Side-chain swaps in a minibinder against a pterin pyrophosphokinase

The target is 6-hydroxymethyl-7,8-dihydropterin pyrophosphokinase.

Target sequence: MNFKQWEPIYEEILRDFGWSRTKDEEAARLLSNLLSGKAADPSILKEKLHGKDVLVCGNAPVLSDDLDKIDTNRYVIIAADGATSVLLRRGIIPDVIVTDLDGYIPDEIEANRRGAIMVVHAHGHNMDKLGIVKTLSNVIGTTQSAPLSNVHNFGGFSDGDRCVFLARASGARSIRLAGFYFEDENVGDIKKKKLRWARRLIAMIHQ

Starting binder sequence: SEEEERNRDRVIGVKSIRDNGLNELVVRLQQGDQITDIEYRYDPEKQPVVEELKRLGRRLRNGDDSARQEKFQARLEFLR

Predicted starting complex, target first:
Amino acid sequence: MNFKQWEPIYEEILRDFGWSRTKDEEAARLLSNLLSGKAADPSILKEKLHGKDVLVCGNAPVLSDDLDKIDTNRYVIIAADGATSVLLRRGIIPDVIVTDLDGYIPDEIEANRRGAIMVVHAHGHNMDKLGIVKTLSNVIGTTQSAPLSNVHNFGGFSDGDRCVFLARASGARSIRLAGFYFEDENVGDIKKKKLRWARRLIAMIHQ
Amino acid sequence: SEEEERNRDRVIGVKSIRDNGLNELVVRLQQGDQITDIEYRYDPEKQPVVEELKRLGRRLRNGDDSARQEKFQARLEFLR
């Protein structure tokens, strides 16, 4: 999905949450500055994912049960933020981590040290965490607003749906989902809204 | 442009596999030369929605554009 197609959807999300596009763009500029001379070329994502069978791991509570039923060795693995910790506890290093740095950061750093590509998202609510990218390798920056030269927009909103959009944009042969549960009532109200948007966005890929 | 919109991801196939408790929906997407399968494991209780998705795909292939909104709602229900 290109930014022209994404922008009207993004504006609707902003209205629904009462969030500021200006703050998202400030965060994107901060990330762009932190990645100056450091950002990895997005081609490393195509090299990893193009033509491959991809397993996208969201962080819903069912993730471990789903992984018990999947031969993970058959896949290139994308982890959404906190799903990284579940995978590491199972002895699995994800190939790509898609994160706004809201998970358990030491696990994401360890996975990155062991070769995971880091796709780090900037938005108006995580600017204080973006400095972490200075300690990382193979980092690609993303924003949900207008892209910059070294901060990209592959589409999607939350970490889980952003993984699906990223895999599609990178030319994956197949995408399988684990750890997704959109009707979870055991989460706070903001998370429920995010899950409803994630379901809607993934449904829009089928258009 | 209209051509750019026509070259968006299009569903070109929907199938289901039911074998000894394995239930998998495969949605085949195309954009230009790029083909991607999205594969969903689903609980058997979703089978009526899966059959509806396949029926709606046939209606769209037969030129019934009114099925498009119904298909989107069925996809939302499937993902619940």

All structures and effects described here are computed predictions, not measurements, and real binding may differ.

The first design swaps Arg75 to Met in helix 3 of the starting binder, our initial reference. The arginine hydrogen bonds to the backbone of target Ala203 and His206 and rests against His206. The swap is predicted to strengthen binding, and this design becomes the reference. Methionine lies against both residues, suggesting that nonpolar contact is worth more here than hydrogen bonds from a charged group.

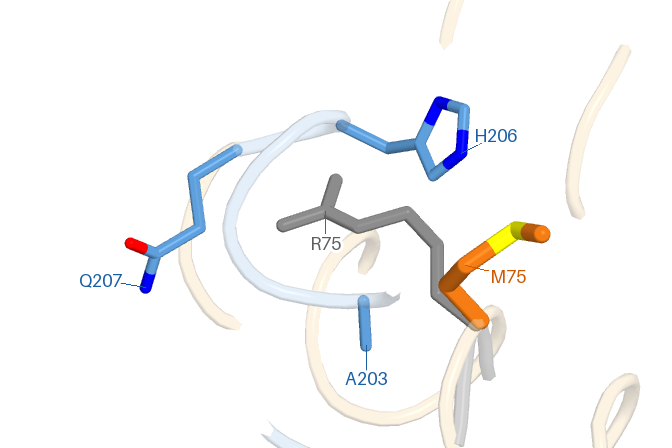
Binder Arg75 (old side chain, gray) to Met (new, orange), with target Ala203, His206 and Gln207 in blue. These views use one predicted model apiece and draw its polar contacts as dashes; the text counts only contacts that most of the models share.

In binder strand 3, Thr36 hydrogen bonds to the backbone of target Ala172 and touches Ile175. Swapping Thr36 to Arg is expected to reduce affinity sharply, so threonine stays. The variant cannot be placed reliably on the target, leaving its contacts unknown. Possibly a long, charged side chain does not fit where threonine sits so near the target backbone.

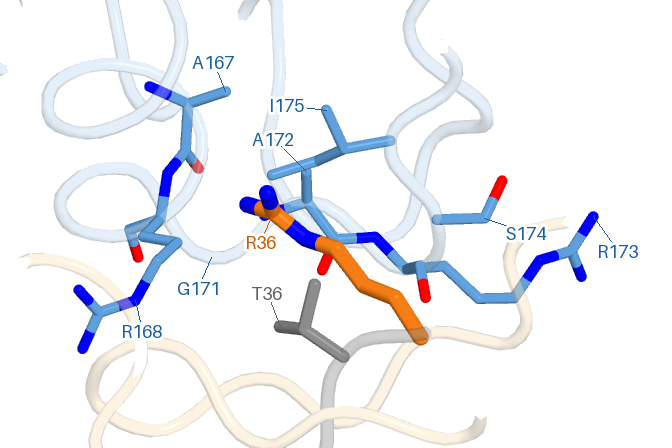
Thr36 to Arg, overlaid on the reference pose, near target Arg168, Ala172 and Ile175.

Leu76 to Met changes a helix 3 residue lying against target Arg199, Arg200 and Ala203. Predicted binding is about the same, and leucine is retained. Methionine reaches the same residues, as seems reasonable for a nonpolar side chain of similar size.

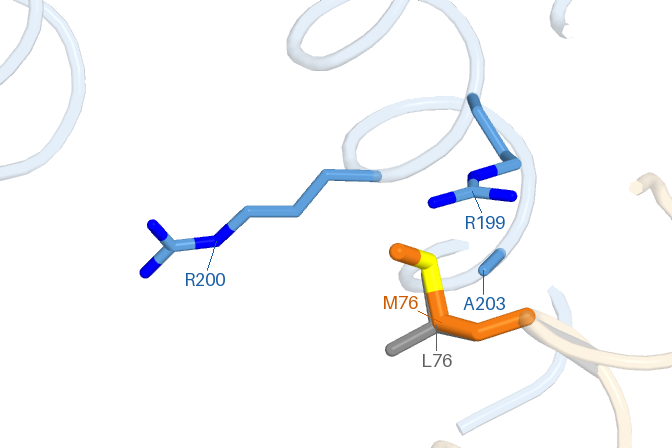
Leu76 to Met beside target Arg199, Arg200 and Ala203.

One turn along, binder Leu79 meets target Phe182, Arg199, Ile202 and Ala203. With Leu79 to Phe, expected affinity hardly moves and the reference stands. The ring keeps those partners, so this largely nonpolar patch appears to accept extra bulk without rewarding it.

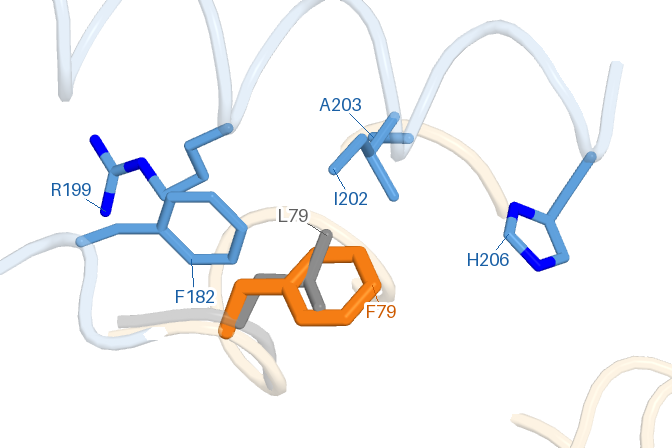
Leu79 to Phe among target Phe182, Arg199, Ile202 and Ala203.

The next design pairs Tyr40 to Phe in strand 3 with Lys71 to Phe in helix 3. The tyrosine touches target Leu177, Ile202 and His206 and hydrogen bonds to that histidine, whose backbone also takes a hydrogen bond from the lysine. Together the swaps are expected to enhance affinity, and both are carried forward. Phe40 keeps Leu177 and Ile202, Phe71 leans on His206, and binder Ile12 gains contact with target Arg168, His206 and Gln207. Nonpolar packing around the histidine may again outweigh hydrogen bonding, though this comparison cannot divide the credit.

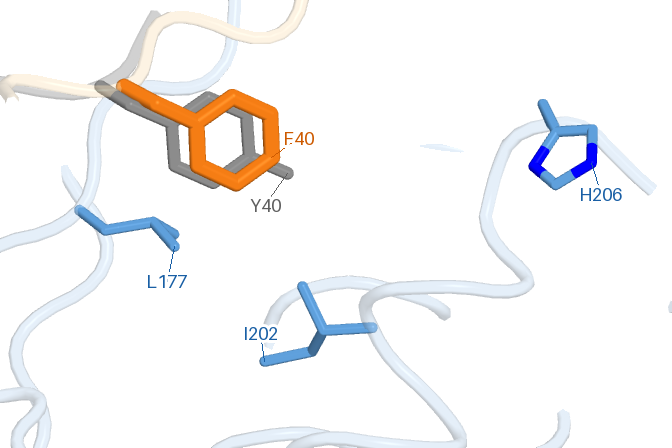
Tyr40 to Phe with target Leu177, Ile202 and His206.

Ile12 to Val shortens that strand 1 residue, while Arg68 to Glu reverses a helix 3 charge that only grazes target His206 and Gln207. The pair leaves predicted binding essentially unchanged, and neither is kept. Val12 holds His206 and Gln207 but loses Arg168, and Glu68 hydrogen bonds to His206 and Gln207. These changes may be minor, or they may cancel.

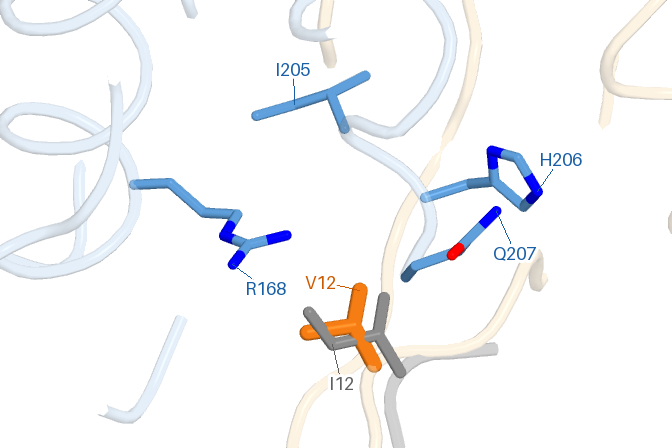
Ile12 to Val near target Arg168, His206 and Gln207.

In binder helix 1, Glu4 forms a salt bridge with target Lys46, outside the main site. Swapping Glu4 to Tyr makes little difference to expected affinity, so glutamate remains. The tyrosine touches target Gln5 instead, and binder Asp9 pairs with target Arg168 as Ile12 loses its contacts. The Lys46 salt bridge seems dispensable.

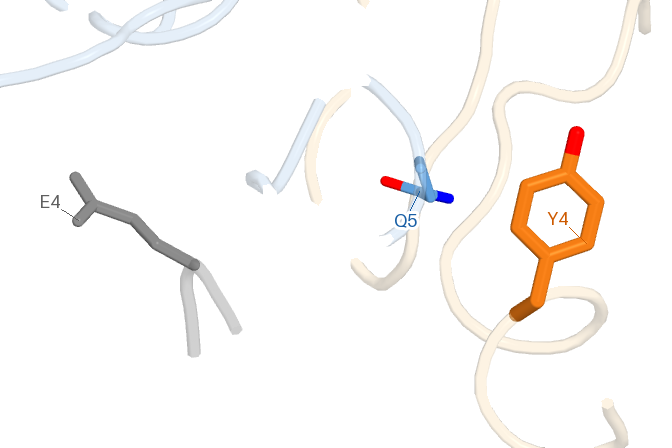
Glu4 to Tyr near target Gln5, with the reference binder overlaid on the new pose.

Leu29 to Asn in strand 2 comes with Phe40 to Val. The leucine contacts target Ile205 and His206, and the phenylalanine target Leu177 and Ile202. This design is predicted to weaken binding and is set aside. Asn29 touches and hydrogen bonds to His206 but gives up Ile205, while Val40 reaches only Leu177. Lost contact with the target isoleucines is a plausible cause, and either swap could be responsible.

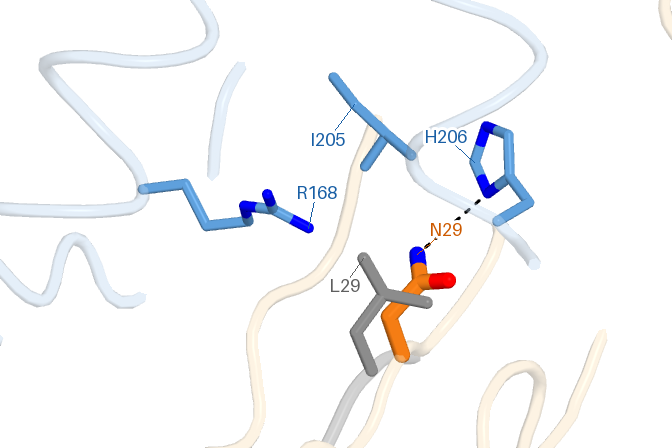
Leu29 to Asn with target Arg168, Ile205 and His206.

Phe71 to His alters only the binder ring that rests on target His206. The swap is expected to reduce affinity, so phenylalanine stays. His71 makes just glancing contact, and binder Ile12 loses its partners, although binder Val11, Val27 and Phe40 now meet His206. The smaller, more polar ring probably covers the target histidine less well.

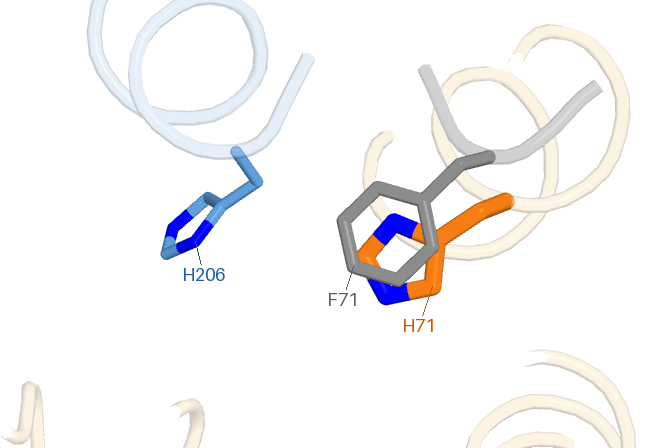
Phe71 to His beside target His206.

Another design combines Phe71 to Leu, at the same contact with target His206, and Arg41 to Lys in strand 3, where the arginine lies near the like charge of target Lys69. Weaker binding is predicted, and the reference holds. Leu71 scarcely reaches His206, and Lys41, still positive, brushes target Arg176. The result fits a preference for a large nonpolar ring at position 71, although the lysine may contribute.

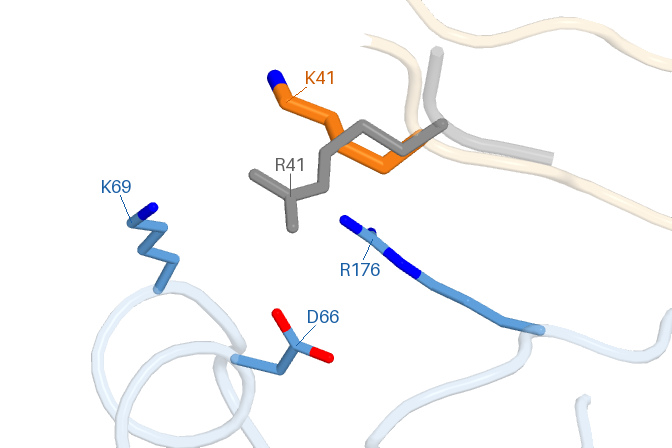
Arg41 to Lys with target Asp66, Lys69 and Arg176.

Binder Phe40 sits against target Leu177 and Ile202, and binder Met75 against target Ala203. Swapping Phe40 to Tyr and Met75 to Lys is predicted to weaken binding greatly, and both swaps are dropped. Tyr40 regains its hydrogen bond to His206 but loses Ile202, while Lys75 hydrogen bonds to the Ala203 backbone and touches Ala203 and His206. Their effects cannot be separated, but the new bonds may fail to repay the cost of taking a hydroxyl and a charge out of water.

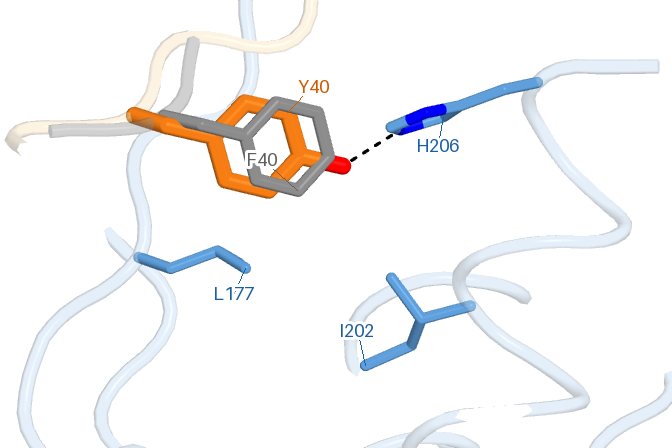
Phe40 to Tyr among target Leu177, Ile202 and His206.

Asp9 to Val, in a binder loop, is tried alongside Arg41 to Ile. In the reference the aspartate hydrogen bonds to target Asn2, and the arginine lies near target Lys69. The combination is expected to enhance affinity and becomes the reference. Val9 settles against target Arg168, His206 and Gln207 in place of binder Ile12, and Ile41 touches target Asp66. Binder Asn20 and Leu22 now reach Lys69, and binder Asp19 forms a salt bridge with target Arg176. Relief of charge repulsion and new nonpolar contact could both help, but neither swap is tested alone.

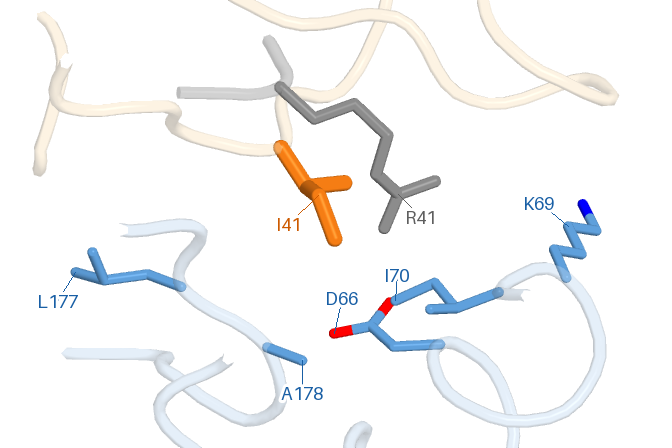
Arg41 to Ile near target Asp66, Lys69 and Ile70.

Back in helix 3, Phe72 to Lys replaces a ring lying across target Ala203, Met204 and Gln207. Predicted affinity stays about level, and phenylalanine is retained. Lysine keeps only Gln207, and the contacts do not explain why that loss costs so little.

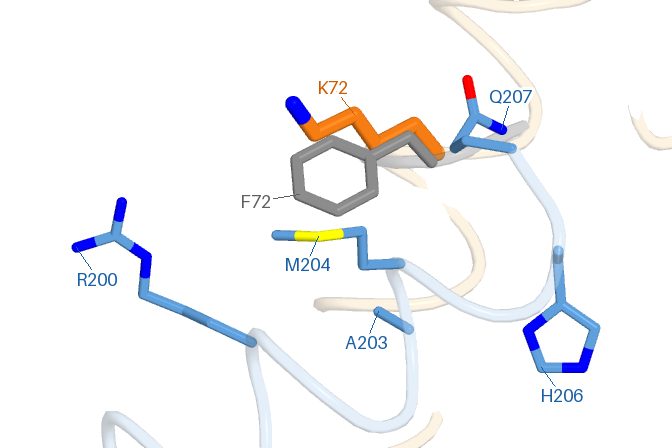
Phe72 to Lys with target Ala203, Met204 and Gln207.

Val11 to Gln in strand 1 accompanies Asp37 to Thr in strand 3. The valine only skims target His206, while the aspartate touches target Ser174 and pairs its backbone with those of Arg173 and Ile175. A large reduction in affinity is expected, so neither swap is adopted. Gln11 finds no lasting partner, and Thr37 preserves the aspartate's contacts. Elsewhere, binder Val9 loses target His206 and Gln207, and the salt bridge from binder Asp19 disappears. These indirect losses may matter, as may removing a negative charge near target arginines, but the cause is uncertain.

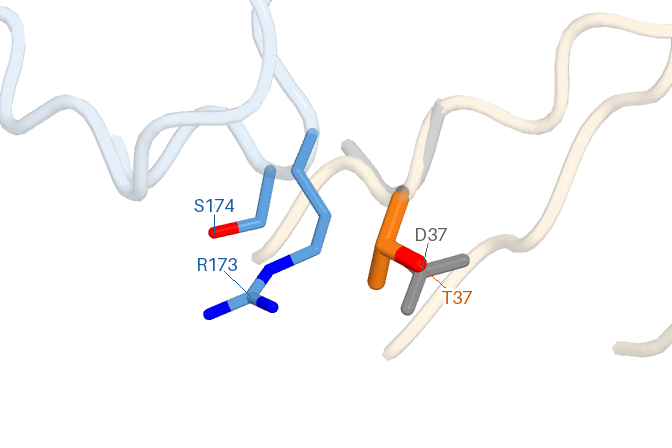
Asp37 to Thr beside target Arg173 and Ser174.

Glu24 to Trp in strand 2 and Glu39 to Met in strand 3 change two neighbors of target Arg176. Glu24 forms a salt bridge with it, and Glu39 touches it while making backbone hydrogen bonds to target Ile175 and Leu177. No appreciable change in binding is predicted, and both glutamates stay. Trp24 lies against target Ile70 and Arg176, perhaps offsetting the lost salt bridge, and Met39 keeps the backbone pairing.

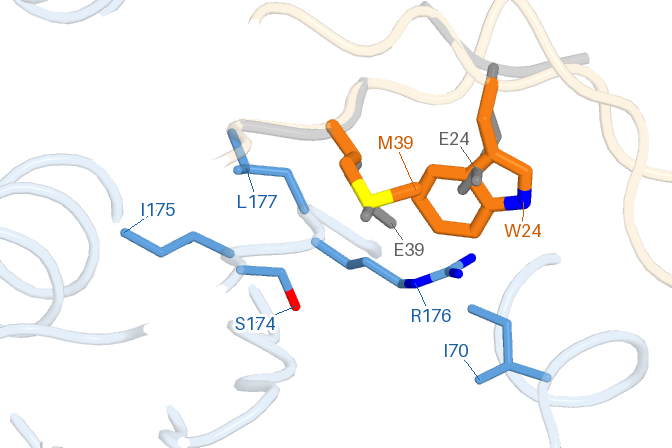
Glu24 to Trp and Glu39 to Met with target Ile70, Ile175, Arg176 and Leu177.

The highest-ranked design of the series carries Asp9 to Val, Tyr40 to Phe, Arg41 to Ile, Lys71 to Phe and Arg75 to Met. Together these are predicted to strengthen binding greatly over the start.

Its sequence: SEEEERNRVRVIGVKSIRDNGLNELVVRLQQGDQITDIEFIYDPEKQPVVEELKRLGRRLRNGDDSARQEFFQAMLEFLR

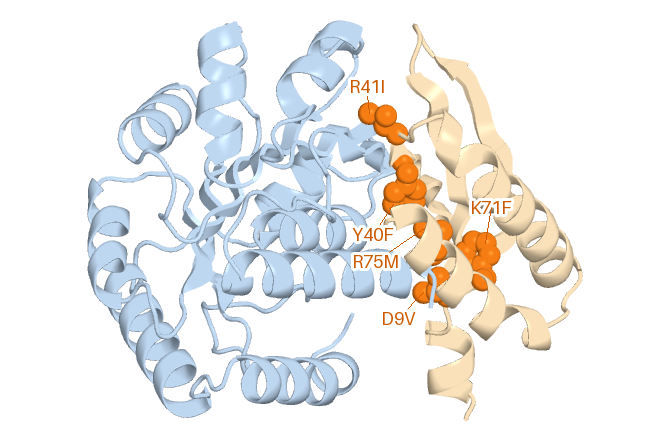
The whole final complex, with the target pale blue, the binder pale orange and side chains that differ from the start as orange spheres.

For this target, the predictions favor a binder that pairs a strand with target residues 173 to 177 and covers the helix at 199 to 206 with nonpolar side chains. Binder positions 37 and 39 supply the backbone pairing, with a compact threonine at 36. Aspartate is the safer choice at 37, while 39 appears more tolerant. Around target Ile202, Ala203, Ile205 and His206, the favored binder residues are Phe71 and Met75, each supported by a single swap, and Leu29 and Phe40, supported only by paired swaps. Nonpolar Val9 and Ile41 are likewise favored as a pair. Binder positions 76 and 79 extend the packing, and leucine serves there as well as the alternatives tried.

The predictions argue against arginine at binder position 36, a positive charge at 75 and perhaps at 41, and smaller replacements for the ring at 71. They also discourage giving up nonpolar contact near target His206 for the sake of an extra hydrogen bond.